# Recognizing an arginine-rich surface of cryptochrome DASH

The surface covered by this binder combined helices, strands and loops, with arginines set among hydrophobic side chains and accessible backbone groups. It belonged to the photolyase/cryptochrome alpha/beta domain of cryptochrome DASH from Natronomonas pharaonis.

Target sequence: DTAVVWFRDDLRVTDNPTLADAVAAAETVIPVYTFDPDRYTESEYGPPKTGGHRAVFRRQAVADLRASLRDRGGDLLVRSGRPATVVPELAQRAGADAVYAQTKPATEERRRAADVASALDDAGIALRQRWTHTL

Starting minibinder, 91 residues: MKRYRLTAILKANINGELRVKPADETVDAEEDFAMEVFMDKVDKQGGFLPVGYKKINGKYFVNVIVDRSELKPGQKNIFFTSEVDMEEVPQ

All structures and binding effects described here were predicted, and none was measured. Each variant was made from and compared with the reference, meaning the best design up to that point, initially the starting sequence. Mutations always refer to the binder.

## Helix 1 and the loops at the rim

Binder Glu36, in helix 1, formed salt bridges with target Arg66 and Arg70 and lay against Arg66 and Val78. With p.Glu36Leu, predicted affinity decreased sharply, and the binder could not be placed reliably. Leucine offers hydrophobic surface but no charge, so the arginines probably needed an acidic partner here.

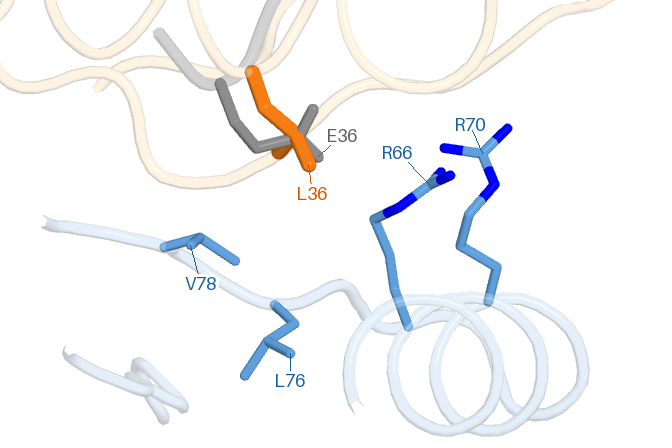
The p.Glu36Leu site, with the old side chain in gray, the new one in orange and target Arg66, Arg70, Leu76 and Val78 in blue. Throughout, dashed lines are the polar contacts of just the one model drawn; some don't hold up in repeat predictions, and the text doesn't count them.

The mutation p.Phe33Glu replaced a loop residue whose ring rested on target Tyr45, Arg59, Val62 and Ala63. This variant was predicted to bind far more weakly. No dependable pose emerged, suggesting that a carboxylate could not substitute for the ring on this largely nonpolar patch, even with an arginine nearby.

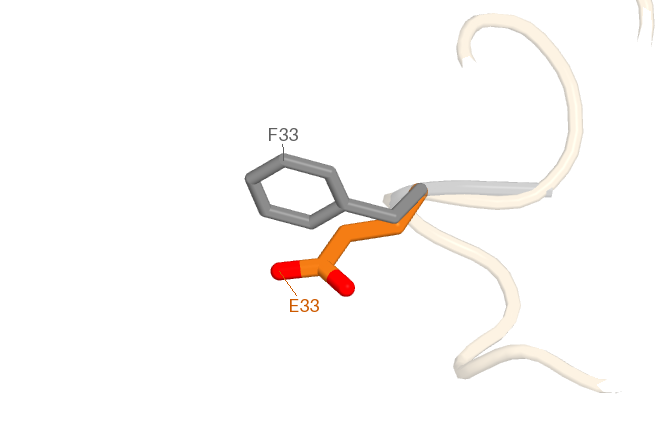
The p.Phe33Glu site, with the reference binder overlaid on the new pose and no target residue near enough to draw.

In another loop, binder Arg68 made a backbone-to-backbone hydrogen bond with target Arg93 and touched Gly95. The modelled interface deteriorated with p.Arg68Tyr. Tyrosine kept these contacts and added target Ala94, while binder Ile65 lost its contact with that alanine and binder Asp32 and Tyr53 switched arginine partners. The ring may have disturbed the surrounding fit.

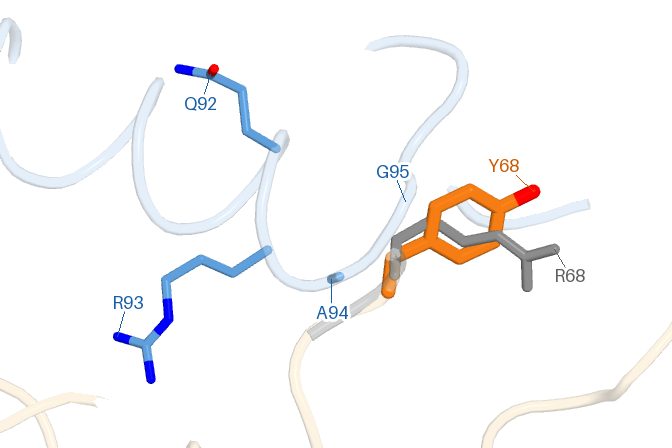
The mutation p.Arg68Tyr beside target Gln92, Arg93, Ala94 and Gly95.

With p.Phe33Val, a small branched side chain replaced the ring that spanned target Tyr45, Arg59, Val62 and Ala63. Predicted binding was reduced. Valine found no lasting contact, the binder shifted, and its Asp32 and Glu36 lost interactions with target Arg66. Hydrophobic character without the ring's reach appeared insufficient.

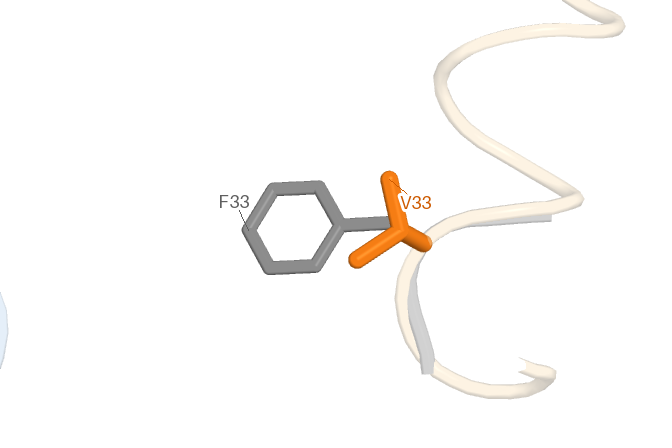
The p.Phe33Val site, with the reference binder superimposed on the new pose and no target residue in drawing range.

Binder Asp28, in strand 2, had no persistent partner on the target, and p.Asp28Ser left predicted binding essentially unchanged. Serine only grazed target Glu44. Some nearby loop contacts were exchanged, but this peripheral acid seemed to contribute little.

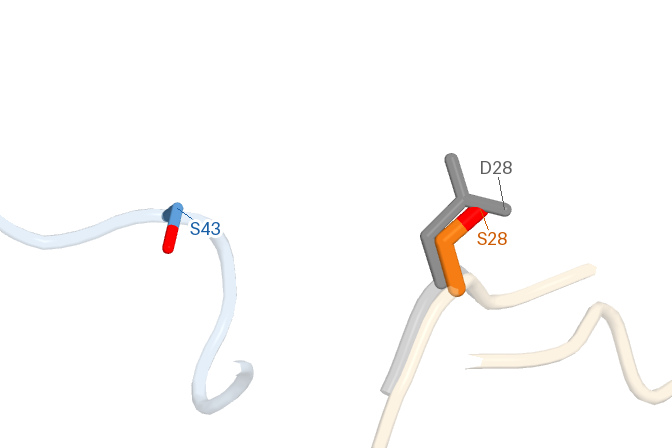
The mutation p.Asp28Ser near target Ser43.

The mutation p.Asp40Glu lengthened a helix 1 side chain that lay against target Arg79 and hydrogen-bonded to the backbone of Ser80. It was predicted to diminish binding greatly, and the pose became uncertain. Since charge was conserved, the extra methylene presumably did not suit the way the helix sat in this reference.

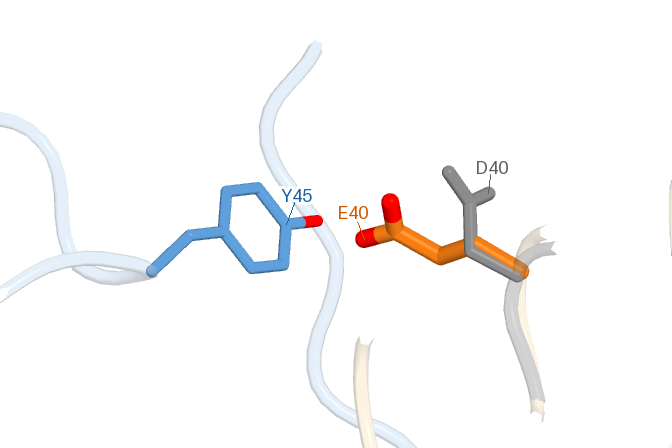
The mutation p.Asp40Glu near target Tyr45, with the reference binder overlaid on the new pose.

In p.Phe33Asn, a small amide took the place of the ring on the target's Tyr45, Arg59, Val62 and Ala63 patch. Predicted affinity decreased. Like valine, asparagine made no sustained contact, and the binder moved and lost interactions with target Arg66. Together, the substitutions suggested that phenylalanine both covered the patch and positioned the binder's neighboring acids.

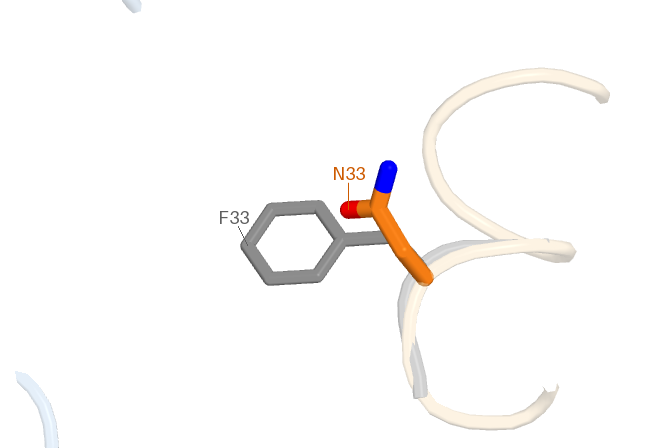
The p.Phe33Asn site, with the reference binder laid over the new pose and no target residue close enough to show.

## The strands and the adjoining helix

The variant p.Asp43Ala + p.Val51Ile altered helix 1 and strand 3. Binder Asp43 had formed salt bridges with target Arg79 and Arg93, whereas binder Val51 only brushed target Leu77. Predicted affinity stayed about level, and the starting design remained the reference. Alanine retained a backbone hydrogen bond to target Arg93, and isoleucine lightly touched target Asp75 and Leu77. Binder Asp40 gained a salt bridge with target Arg79, perhaps offering some compensation.

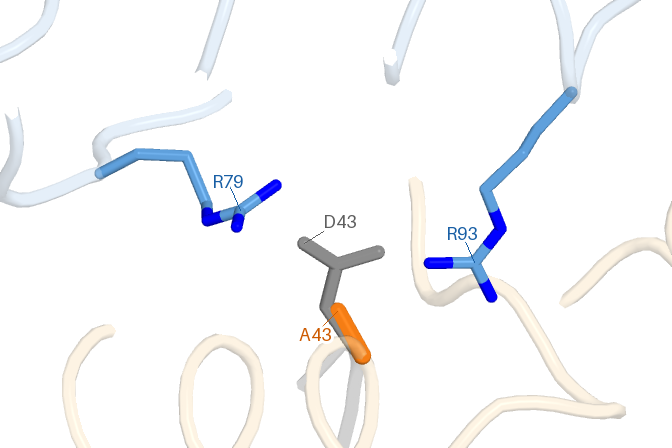
The p.Asp43Ala site with target Arg79 and Arg93.

On its own, p.Val51Ile enlarged the side chain that had scarcely reached target Leu77. The modelled interface improved, and this variant became the reference. Isoleucine now packed against that leucine, probably filling a small gap while keeping the beta branching that suits a strand. By comparison, p.Asp43Ala seemed to have offset this benefit in the preceding pair.

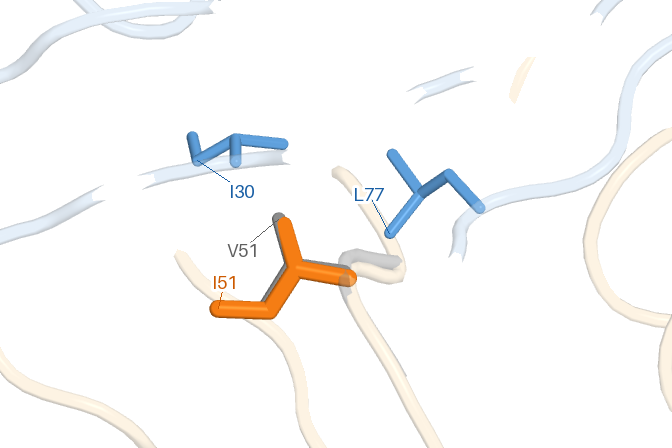
The mutation p.Val51Ile with target Ile30 and Leu77.

Binder Val20, in strand 2, made no regular contact with the target. After p.Val20Thr, predicted binding was much the same. Threonine also stayed clear of the target. Some contacts lapsed elsewhere, including that of binder Ile51 with target Leu77, a warning against reading too much into any one modelled contact.

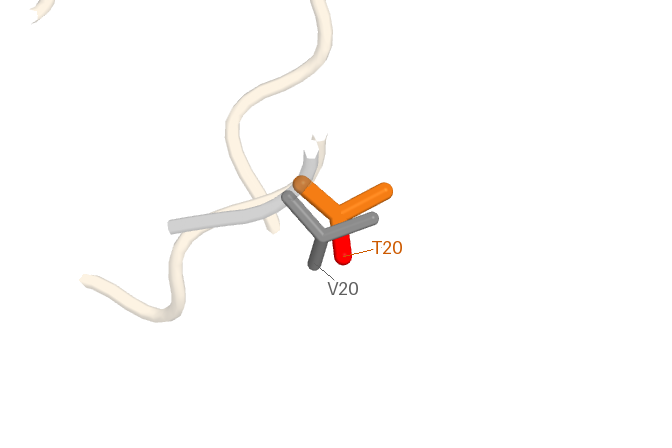
The p.Val20Thr site, with no target residue near enough to draw.

In p.Glu36Asp + p.Lys54Arg + p.Phe79Lys, only the first of the replaced residues had steadily engaged the target, at Arg66 and Val78. The variant was predicted to bind more tightly, and all three mutations were carried forward. Binder Asp36 kept the salt bridge to target Arg66 and the contact with Val78. Binder Arg54, in strand 3, hydrogen-bonded to the backbone of target Gly73 and Gly74 and lay against Arg70 despite their like charges, while binder Lys79 remained unengaged. The guanidinium group's hydrogen bonds offered a plausible explanation, although no mutation was tested separately.

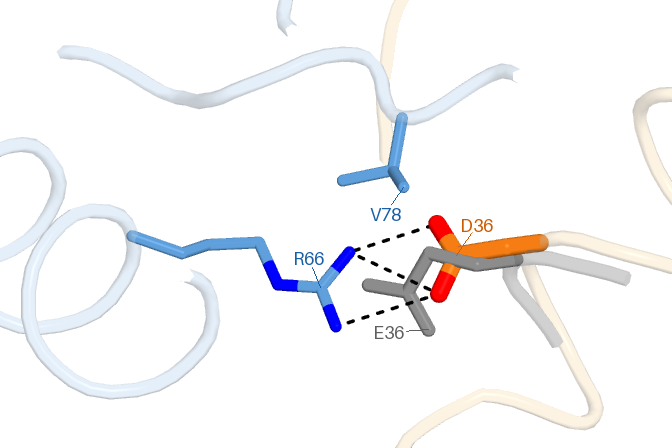
The p.Glu36Asp site with target Arg66 and Val78.

Next came p.Asp40Glu + p.Asn77Leu. By then, binder Asp40 only skimmed target Arg79, and the binder's loop residue Asn77 had no stable partner. Predicted affinity increased, making this the reference. Glutamate hydrogen-bonded to target Tyr45 and rested on Arg79, leucine grazed target Thr2, Thr28 and Ala94, and binder Lys79 gained a hydrogen bond to target Thr28. The contrast with p.Asp40Glu alone suggested that the altered surroundings could accommodate a longer acid, though the credit could not be divided between the mutations.

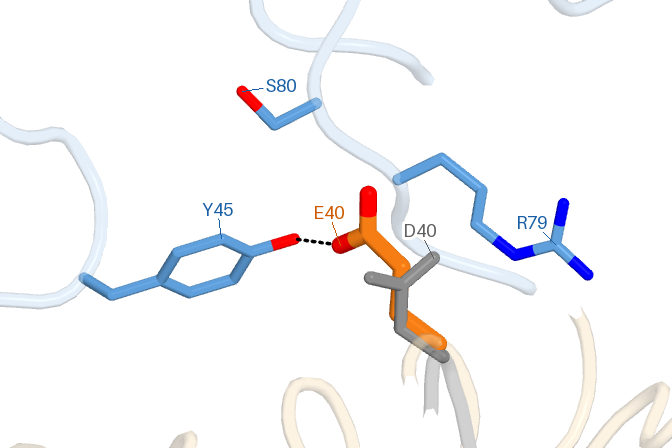
The p.Asp40Glu site with target Tyr45, Arg79 and Ser80.

## Around target Arg93

Binder Asp43 still lay against target Arg79 and formed salt bridges with Arg79 and Arg93 when p.Asp43Ala was made alone. Predicted binding was slightly improved, and the mutation joined the reference. Only the backbone hydrogen bond to target Arg93 remained, so the contacts did not explain the gain. Alanine's preference for helices may have narrowly outweighed the lost charge pairing in this background, though not in the earlier one.

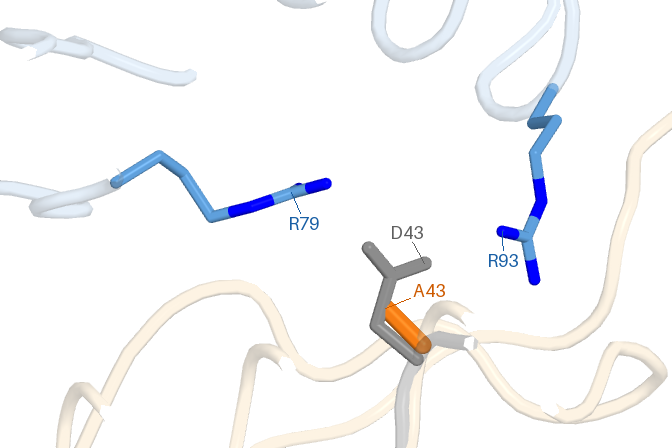
The mutation p.Asp43Ala beside target Arg79 and Arg93.

The mutation p.Gly46Trp placed an indole at a loop position that had only brushed target Arg93. The modelled interface neither improved nor deteriorated appreciably. Tryptophan leaned on that arginine, which gained a hydrogen bond to the backbone of binder Gln45 and lost the one to binder Phe48. Gains and losses may have cancelled.

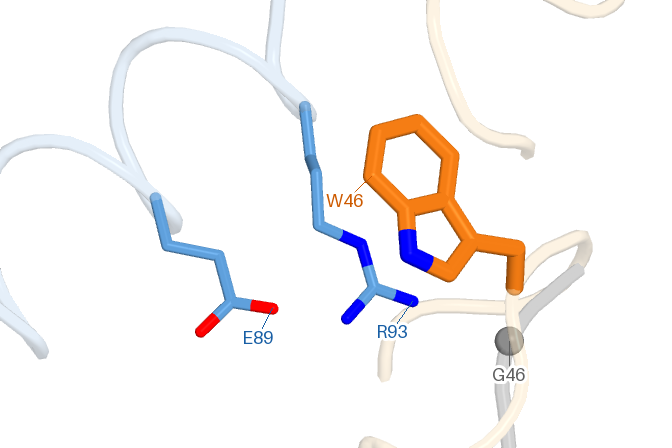
The mutation p.Gly46Trp with target Glu89 and Arg93.

The pair p.Gly47Glu + p.Val64Trp changed a loop glycine in marginal contact with target Arg93 and a strand 4 valine with no consistent target contact. Predicted binding was effectively unchanged. Glutamate still hardly reached the arginine, and tryptophan found no partner, suggesting that neither was placed to use its charge or bulk.

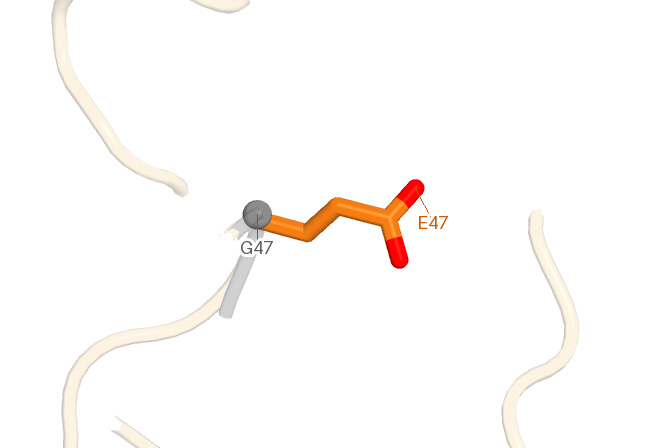
The p.Gly47Glu site, with no target residue within drawing distance.

With p.Arg68Gln, a neutral, flexible side chain replaced the residue that bonded to the backbone of target Arg93 and touched Gly95. Predicted affinity held steady, and the reference was kept. These contacts survived, and binder Glu30 gained a salt bridge with target Arg59. The position apparently worked mainly through its backbone and needed no positive charge, although tyrosine had suited it poorly.

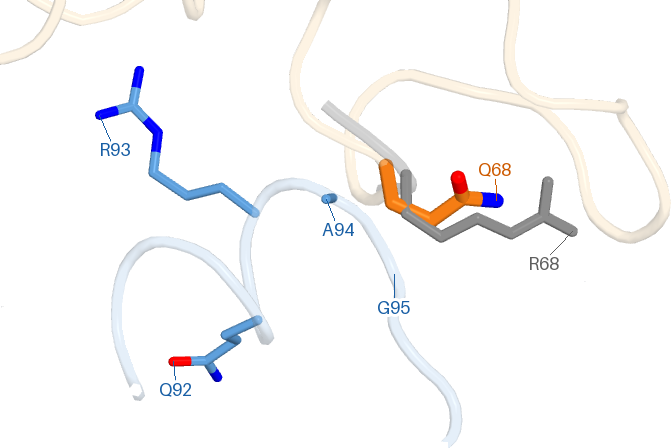
The mutation p.Arg68Gln beside target Gln92, Arg93, Ala94 and Gly95.

## Strand 3 and the flanking loops

Before p.Leu49Tyr + p.Gly52Asn + p.Leu77Trp, binder Leu49 rested on target Leu90 and Arg93. Binder Gly52 lightly touched target Asp75 and Leu77, and the binder's own Leu77 grazed target Thr2, Thr28 and Ala94. The combination was predicted to bind much more weakly.

Tyrosine kept the partners of the leucine it replaced, asparagine met target Asp75, and tryptophan hydrogen-bonded to target Thr2 while covering Ala94 and Gly95. However, binder Phe48, Ile51 and Tyr53 lost contacts with target Arg93, Ile30 and Arg70, respectively. Added bulk may have unseated strand 3, but no single mutation could be blamed.

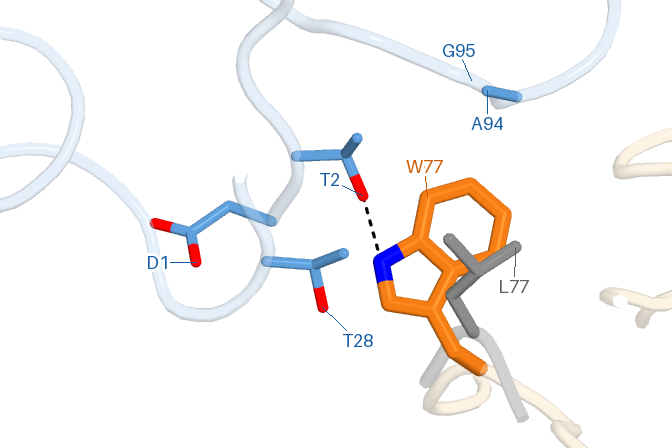
The p.Leu77Trp site with target Asp1, Thr2, Thr28, Ala94 and Gly95.

The variant p.Gly52Asn + p.Arg54Ser + p.Asp67Glu changed the same glycine, the arginine that contacted target Arg70 and the Gly74 backbone, and a loop acid paired with target Arg93. Predicted binding was slightly reduced. Glutamate preserved the salt bridge and asparagine again met target Asp75, but serine made no lasting contact. Binder Phe48 and Tyr53 lost backbone hydrogen bonds, while binder Phe33 gained packing. Either strand 3 mutation might have contributed, although the modest loss suggested that p.Gly52Asn alone did not account for the preceding large one.

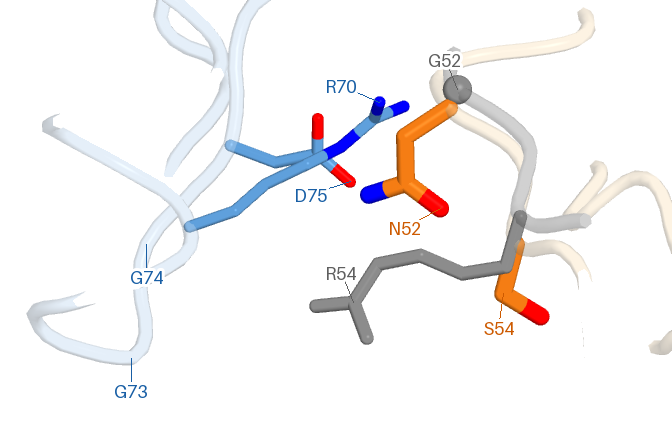
The mutations p.Arg54Ser + p.Gly52Asn with target Arg70, Gly73, Gly74 and Asp75.

## The interface as a whole

The best design carried p.Glu36Asp + p.Asp40Glu + p.Asp43Ala + p.Val51Ile + p.Lys54Arg + p.Asn77Leu + p.Phe79Lys. It was predicted to bind far more tightly than the start, and its interface was modelled with confidence.

Final sequence: MKRYRLTAILKANINGELRVKPADETVDAEEDFAMDVFMEKVAKQGGFLPIGYRKINGKYFVNVIVDRSELKPGQKLIKFTSEVDMEEVPQ

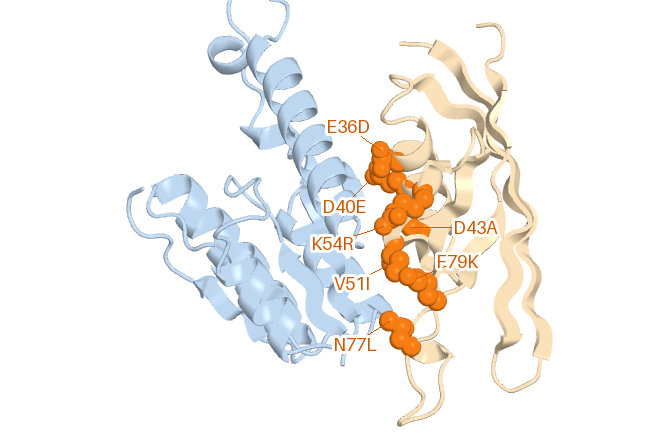
The final complex, with the target in pale blue, the binder in pale orange and side chains that differ from the start as orange spheres.

The predictions favored selectively placed acids: one at binder position 36 facing target Arg66, and one retained at 67 facing target Arg93. At binder position 40, beside target Arg79, the preferred length of the acid depended on its surroundings, and at 43 alanine ultimately sufficed.

They also favored nonpolar packing, with binder Phe33 against target Arg59 and Val78, binder Leu49 against target Leu90 and Arg93, and binder Ile51 near target Ile30 and Leu77. Binder Tyr53 and Arg54 engaged target Arg70 and the loop following it, while the backbone at binder positions 43, 48 and 68 held target Arg93.

The changes to avoid, according to the predictions, were small or polar replacements for binder Phe33, loss of the acid at 36, tyrosine at 68, and simultaneous enlargement of 49, 52 and 77.